The target was a ketosteroid isomerase-like protein from Pseudomonadota.

Target sequence: MPKSKYAAYEAADPYFNLVRGALGDLVDGEHFFDIVADDVVYEVLYDLGWPRVIKGRTGLMAAFKGYVDNIALQSADKLITHETKTGCVIEYEVHGTILATGVKYNNRFCSIIKIENRKITHWRDYMDSHAAWSAMTGKQ

Starting minibinder: GLSESELDDLMIDILKEINEEEGFGIMDSFLYVAVLAILVEAKEQGKSFEEMLEAVRKKYGDKISEEELEEFARKVEERI

Predicted starting complex, target first:
Amino acid sequence: MPKSKYAAYEAADPYFNLVRGALGDLVDGEHFFDIVADDVVYEVLYDLGWPRVIKGRTGLMAAFKGYVDNIALQSADKLITHETKTGCVIEYEVHGTILATGVKYNNRFCSIIKIENRKITHWRDYMDSHAAWSAMTGKQ
Amino acid sequence: GLSESELDDLMIDILKEINEEEGFGIMDSFLYVAVLAILVEAKEQGKSFEEMLEAVRKKYGDKISEEELEEFARKVEERI
């Protein structure tokens, strides 16, 4: 049997593994894409010319396909988990490289996560938008 | 020349325009921003349209189509 149907996304494994581990026993699924609901809503709250809302697991996977084509993550760390009544808030960092240029990318996130029926139903990301823009433009 | 903030706003405006015309996912923006940054720098240095294209091809020719590259370059030319 294939060992993972998500092998094409392995460049983001540090992120996927950190998030899956942070949620622990709150969710069902072995991979990040397995712990999201079919109709998950993903919000990205910064105006860099991006779609602000991505709907559905299929849409989320497409978004991450674009990510891993351009960024390889070496690590994710500095996890702080704040349990809430409806899920959790997690803070964490990612550390990676822009594949085309070799430029280092480091960012810190605060993710507000709603969990219903053992799946992520809503995910809202806050990050350092200046760090993202600097990495994307190559300006360190 | 334009300030760094004005150039950033210009690049964001181009990304929004192309997204409205053609649609692309959030994560394609890493490639497109990198391409736009090269095009803007070349234009600010006084490079010709063809020199702008070549600057991108050297780094990203295997990741961006000629059609996409020419569209991005044309939009930079219209604004700078």
């Amino acid at each position: 049997m294939p060992k993972s149907k998500y092998a094409a996304y392995e460049a983001a494994d540090p992120y996927f593994n950190l998030v899956r581990g942070a949620l622990g026993d709150l969710v069902d699924g072995e991979h990040f894409f397995d712990i999201v609901a079919d109709d998950v809503v993903y919000e990205v709250l910064y105006d860099l010319g991006w779609p602000r809302v991505i709907k559905g697991r299929t849409g989320l996977m497409a978004a991450f396909k674009g990510y891993v084509d351009n960024i390889a993550l070496q690590s994710a760390d500095k996890l702080i988990t704040h349990e809430t009544k409806t899920g959790c808030v997690i803070e964490y960092e990612v550390h990676g490289t822009i594949l085309a240029t070799g430029v280092k990318y480091n960012n810190r996130f605060c993710s507000i996560i709603k969990i219903e029926n053992r799946k992520i139903t809503h995910w809202r990301d806050y990050m350092d938008s200046h760090a993202a823009w600097s990495a994307m433009t190559g300006k360190q | 020349g334009l300030s760094e903030s004005e150039l950033d706003d210009l690049m964001i405006d181009i990304l929004k325009e192309i997204n409205e015309e053609e649609g692309f996912g959030i994560m394609d923006s890493f490639l497109y921003v990198a391409v736009l940054a090269i095009l803007v720098e070349a234009k600010e240095q006084g490079k010709s349209f063809e020199e702008m294209l070549e600057a991108v091809r050297k780094k990203y020719g295997d990741k961006i189509s000629e059609e996409e590259l020419e569209e991005f370059a044309r939009k930079v030319e219209e604004r700078i």

All structures and binding effects described here were computed rather than measured, and they may be mistaken.

The first step, p.Lys63Arg, was predicted to be neutral. Lys63, in a binder loop, had no consistent contact with the target, and arginine only grazed target Asp69, Asn70 and Ala100. Exchanging one positive side chain for another apparently mattered little here, and the starting sequence remained the working design.

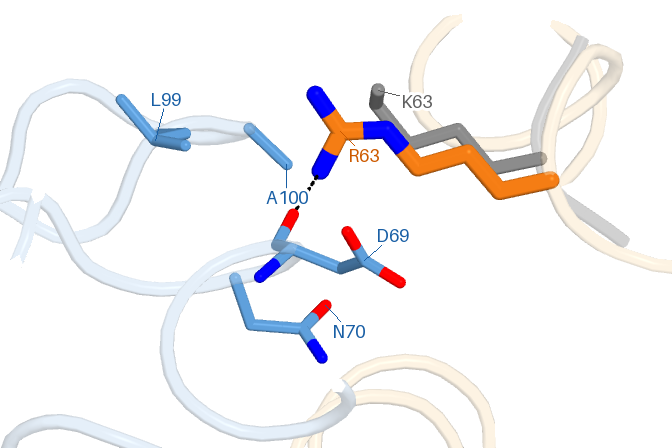
Close-up of p.Lys63Arg, with the old side chain gray, the new one orange, and target Asp69, Asn70, Leu99 and Ala100 blue. These views use one predicted model apiece and draw its polar contacts as dashes; the description keeps to bonds found in a majority of the models.

In binder helix 2, p.Phe30Asn underperformed in silico and was dropped. Phe30 had rested against target Asn70, Ile71, Ile98 and Met136, whereas the variant could not be placed reliably on the target. A small polar amide was probably a poor substitute for a ring on this largely hydrophobic patch.

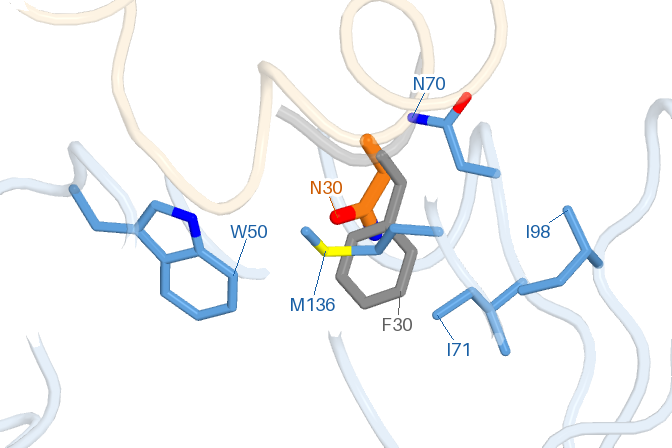
The p.Phe30Asn variant laid onto the earlier pose, with target Asn70, Ile71, Ile98 and Met136.

Pairing p.Ile26Val with p.Ala34Trp, both in helix 2, left predicted binding about the same, and neither was kept. The shorter valine retained isoleucine's contacts with target Trp50, Pro51 and Ile54 but lost Val44. Trp34 hydrogen-bonded to the backbone of target Met136, which alanine had only brushed. The effects may have been small or may have cancelled.

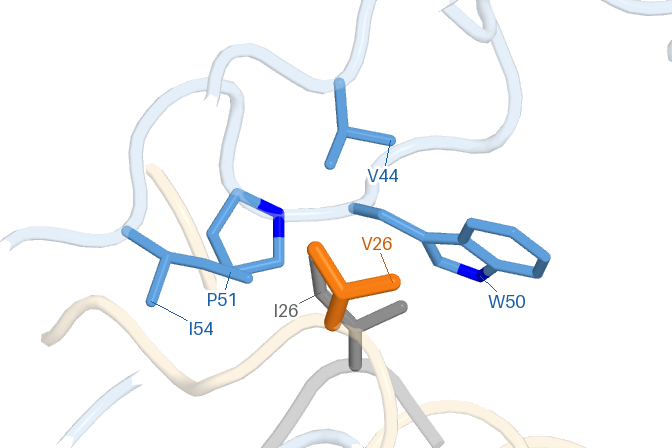
Mutation p.Ile26Val beside target Val44, Trp50, Pro51 and Ile54.

The next step combined p.Glu4Arg with p.Ser29Glu and was neither favored nor disfavored by the calculation. In helix 1, Arg4 lost glutamate's marginal contact with target Lys139. In helix 2, Glu29 lay against target Tyr46 and Leu48, giving up serine's hydrogen bond to Trp50. That bond seemed replaceable in this setting, and the working design was unchanged.

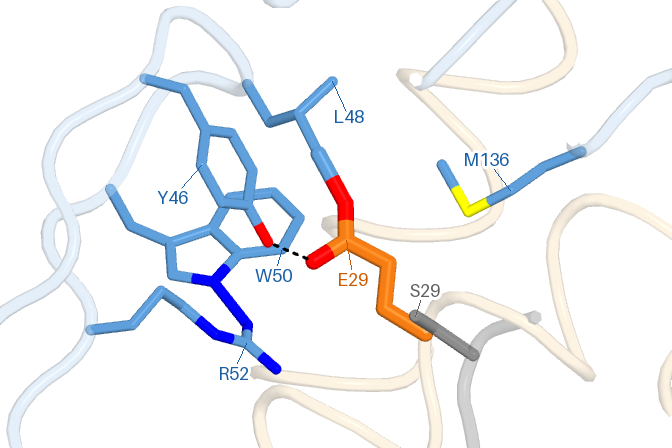
Mutation p.Ser29Glu with target Tyr46, Leu48 and Trp50.

Together, p.Ile12Val and p.Phe30Tyr were predicted to be neutral and were not adopted. Val12 in helix 1 still met target Leu48 and Trp133. Tyr30 kept target Ile71 and Met136 while exchanging Asn70 and Ile98 for Tyr67. Set beside the asparagine result, this suggested that position 30 could accept a polar group if the ring remained.

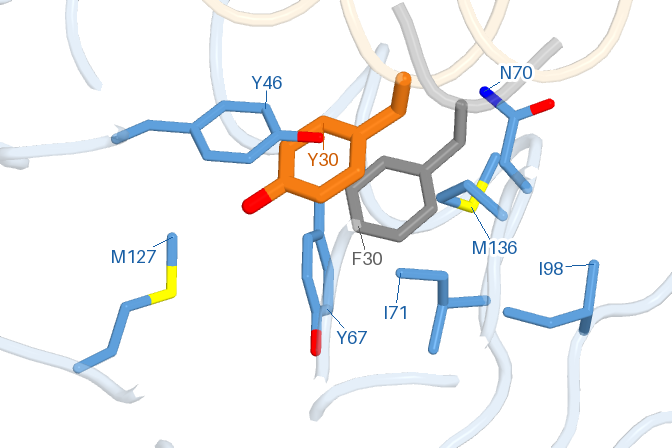
Mutation p.Phe30Tyr among target Tyr67, Asn70, Ile71, Ile98 and Met136.

Introducing p.Asn19Arg and p.Tyr60Leu gave a far better predicted binder, which became the working design. Asn19 in helix 1 had scarcely reached target Gly49 and Pro51. Arginine hydrogen-bonded to the backbone of target Gly49 and Trp50 and lay along Trp50 and Pro51, as suits a long side chain tipped with hydrogen-bond donors. Leu60 in helix 3 kept tyrosine's contact with target Ala100. The new bonds offered a plausible explanation, but neither mutation was tested alone.

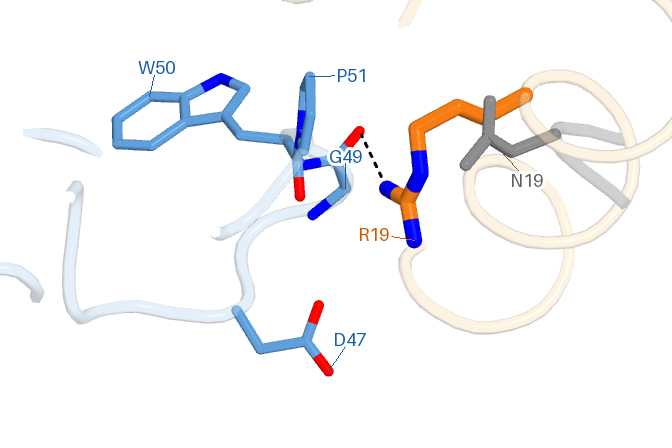
Mutation p.Asn19Arg beside target Gly49, Trp50 and Pro51.

On this background, p.Ile26Trp was disfavored by the calculation and discarded. Ile26 had by now settled against target Trp50, Ile54, Ala63 and Phe64, with a main-chain hydrogen bond to Ala63. Tryptophan reached target Tyr42 and Val44 but lost Phe64 and that bond, while binder Ser29 lost its bond to target Trp50. The bulky ring may have shifted helix 2.

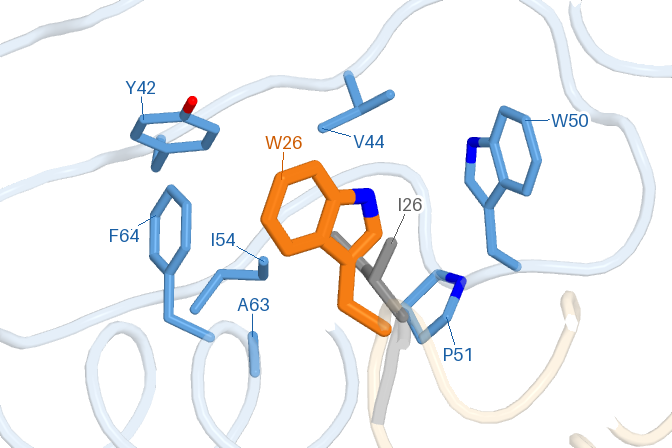
Mutation p.Ile26Trp among target Tyr42, Val44, Trp50, Ala63 and Phe64.

At the same position, p.Ile26Phe underperformed in silico and was set aside. Phenylalanine touched target Val44 and Trp50 but gave up Ile54, Ala63 and Phe64, along with the main-chain bond. Hydrophobicity alone did not seem sufficient at this site.

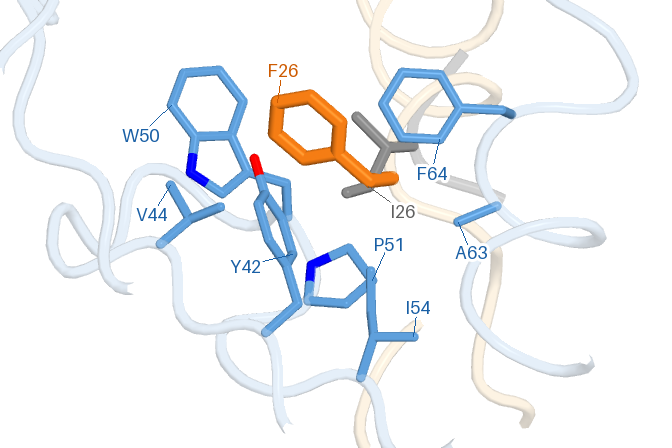
Mutation p.Ile26Phe with target Val44, Trp50, Ile54, Ala63 and Phe64.

The helix 2 pair p.Val33Ile and p.Ala34Ser was predicted to be deleterious and was not kept. Ile33 retained valine's contacts with target Trp133 and Met136 but traded Thr137 for Trp50. Ser34 added a hydrogen bond to the backbone of target Met136, while binder Ile26 lost its bond to target Ala63. A local gain may thus have been outweighed by a disturbance elsewhere.

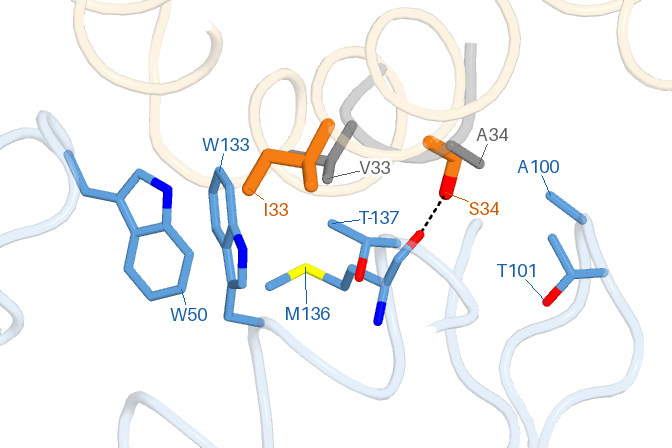
Mutations p.Val33Ile and p.Ala34Ser near target Trp50, Trp133, Met136 and Thr137.

With p.Gly25Ser and p.Asp28Glu, the binder outperformed the working design in silico, and both mutations were carried forward. Gly25, in the loop before helix 2, had only skimmed the target. Serine nestled against target Ala63 and Lys65 and hydrogen-bonded to the Lys65 backbone, a role suited to a small polar residue. Glu28, like aspartate, made only glancing contact. The contacts pointed toward serine, although this step did not separate the two.

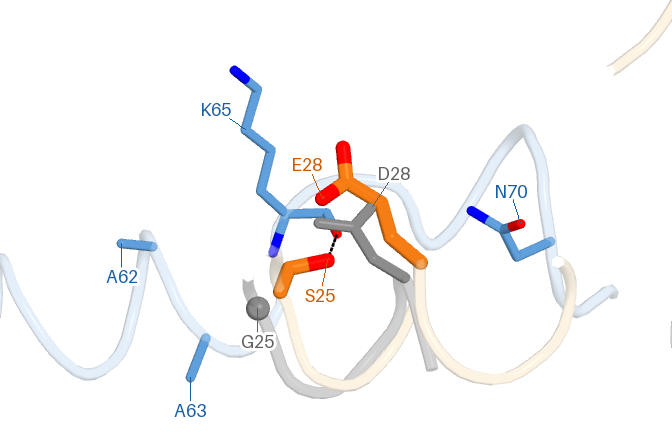
Mutations p.Gly25Ser and p.Asp28Glu with target Ala62, Ala63, Lys65 and Asn70.

Next, p.Met27Ile in helix 2 was favored by the calculation and joined the working design. Methionine had lain along target Phe64, Lys65, Gly66 and Tyr67; isoleucine gave up Lys65 and reached Ile71. Its branched, less flexible side chain may have fitted this hydrophobic surface more snugly.

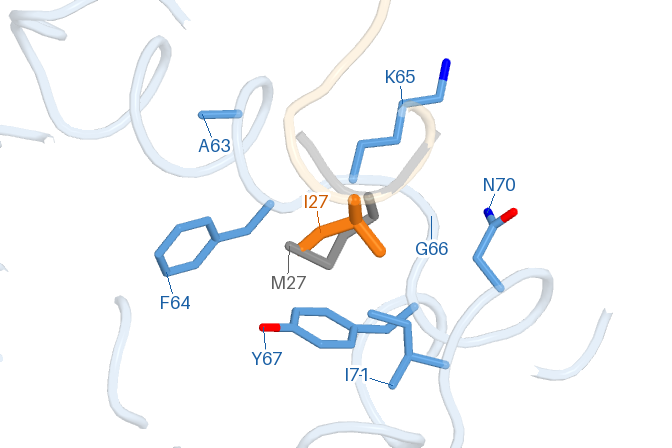
Mutation p.Met27Ile beside target Phe64, Lys65, Gly66, Tyr67 and Ile71.

Tried on the updated design, p.Ile26Trp gave a poorer predicted binder and was dropped. This time the main-chain bond to target Ala63 survived, as did contact with Trp50, but packing against Ala63 was lost, and binder Ile12 parted from target Leu48. Loss of the hydrogen bond therefore could not be the whole explanation for tryptophan's poor showing.

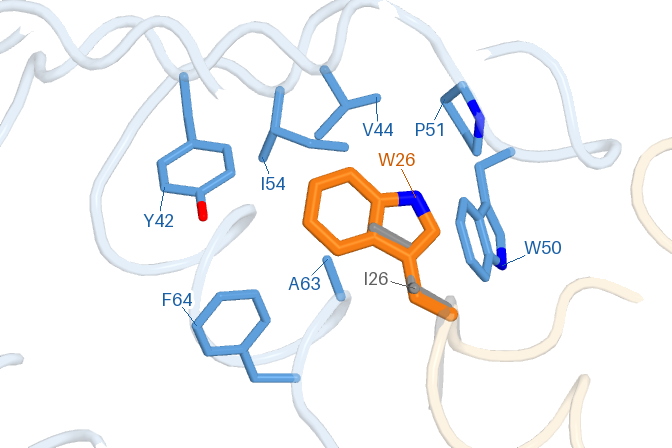
Mutation p.Ile26Trp near target Trp50, Ile54 and Ala63.

The combination of p.Arg19Tyr and p.Ile26Lys was strongly disfavored by the calculation and rejected. No reliable binding arrangement emerged, so new contacts could not be assigned. Removing arginine's bond to the backbone of target Gly49 could have contributed, as could placing a charge where isoleucine had met target Trp50 and Ala63.

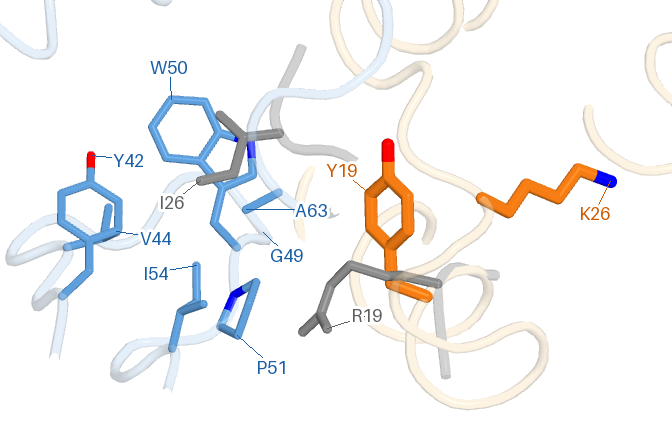
The p.Arg19Tyr and p.Ile26Lys variant laid onto the earlier pose, with target Gly49, Trp50, Pro51 and Ala63.

In helix 1, p.Met11Ile was predicted to be beneficial and was retained. Both side chains leaned on target Trp133, so the local contacts did not explain the gain. Elsewhere, binder Ile27 picked up target Lys65 and binder Phe30 reached target Tyr105, perhaps reflecting a small adjustment in how the binder sat.

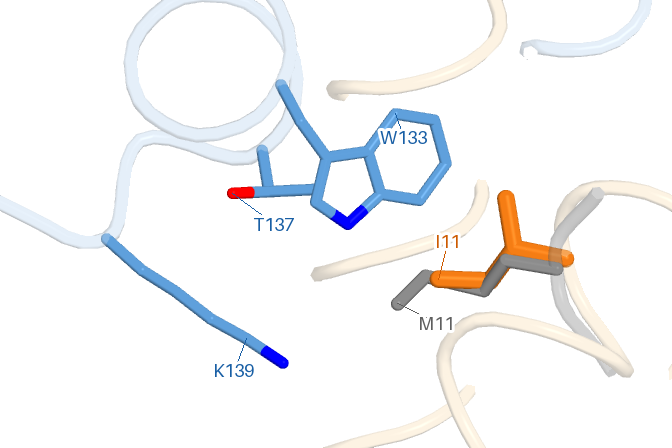
Mutation p.Met11Ile with target Trp133, Thr137 and Lys139.

A step joining p.Arg19Tyr to p.Ile26Leu underperformed by a wide margin in silico, leaving the working design unchanged. Tyr19 kept only target Pro51, losing arginine's bonds to the Gly49 and Trp50 backbone. Leu26 reproduced isoleucine's contacts, though binder Ser29 lost its bond to target Trp50. Either mutation could have been responsible.

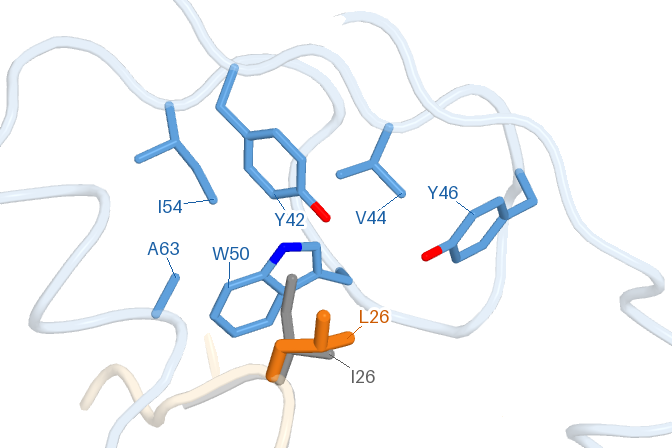
Mutation p.Ile26Leu among target Val44, Trp50, Ile54 and Ala63.

Combining p.Ile26Leu with p.Leu60Asn was predicted to be strongly deleterious, and both were discarded. Leu26 held target Trp50 but lost both the packing and the bond with Ala63. The polar Asn60 hardly reached target Ala100, whose methyl group had offered leucine a nonpolar partner.

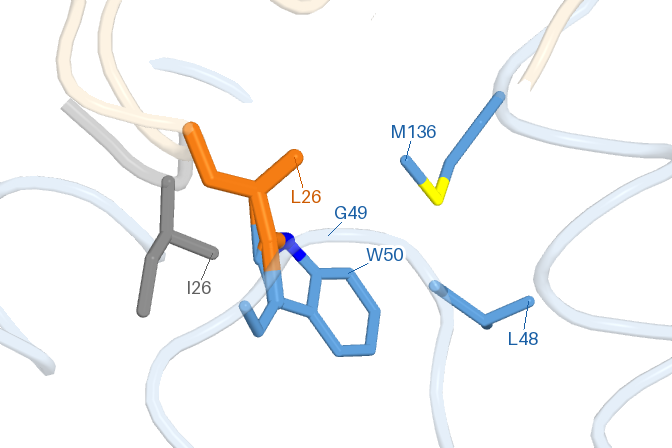
Mutation p.Ile26Leu, with the old binder laid onto the new pose, and target Leu48, Gly49, Trp50 and Met136.

On its own, p.Ile26Leu gave a far poorer predicted binder and was not kept. Leucine preserved the contacts with target Trp50 and Ala63, including the main-chain bond, and added Ile54, while binder Phe30 lost target Tyr105. These changes hardly explained so large a drop; the position of the side chain's branch may have mattered. Leucine alone could have accounted for the two preceding results, leaving the separate costs of Tyr19 and Asn60 unknown.

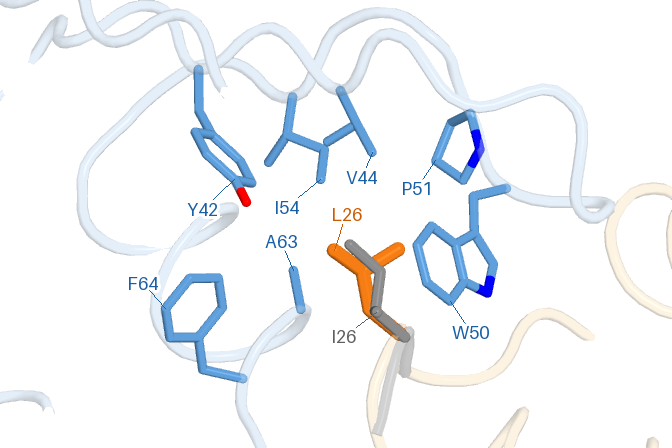
Mutation p.Ile26Leu beside target Trp50, Ile54, Ala63 and Phe64.

The best design overall carried p.Met11Ile, p.Asn19Arg, p.Gly25Ser, p.Met27Ile, p.Asp28Glu and p.Tyr60Leu. It far outperformed the starting design in silico, and its interface was modelled with confidence.

Final sequence: GLSESELDDLIIDILKEIREEEGFSIIESFLYVAVLAILVEAKEQGKSFEEMLEAVRKKLGDKISEEELEEFARKVEERI

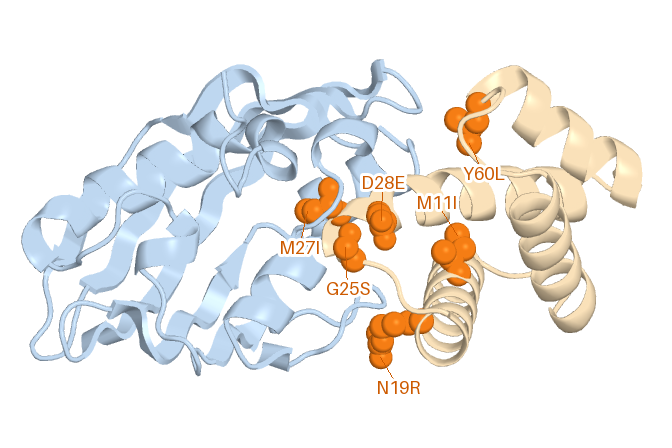
The final complex, with the target pale blue, the binder pale orange and the side chains that differ from the start as orange spheres.

Against this target, the predictions favored a hydrophobic face on binder helix 2: isoleucine at 26 against target Trp50 and Ala63, isoleucine at 27 against target Phe64, Tyr67 and Ile71, and an aromatic ring at 30 against target Ile71 and Met136. Branched nonpolar residues at binder positions 11, 12 and 33 gathered around target Trp133. Among polar contacts, the favored designs used binder Arg19 and Ser25 to hydrogen-bond to the target backbone, though these arrived together with Leu60 and Glu28, respectively. Salt bridges linked binder Glu4 and Asp8 to target Lys139, and binder Lys16 to target Asp47.

The calculations argued against asparagine at binder position 30, the Ile33 and Ser34 pair, and the Tyr19 and Lys26 pair. Most consistently, they disfavored aromatic rings or leucine at position 26. Only valine, tested alongside another mutation, was tolerated in place of that isoleucine, suggesting a preference for a compact, beta-branched side chain.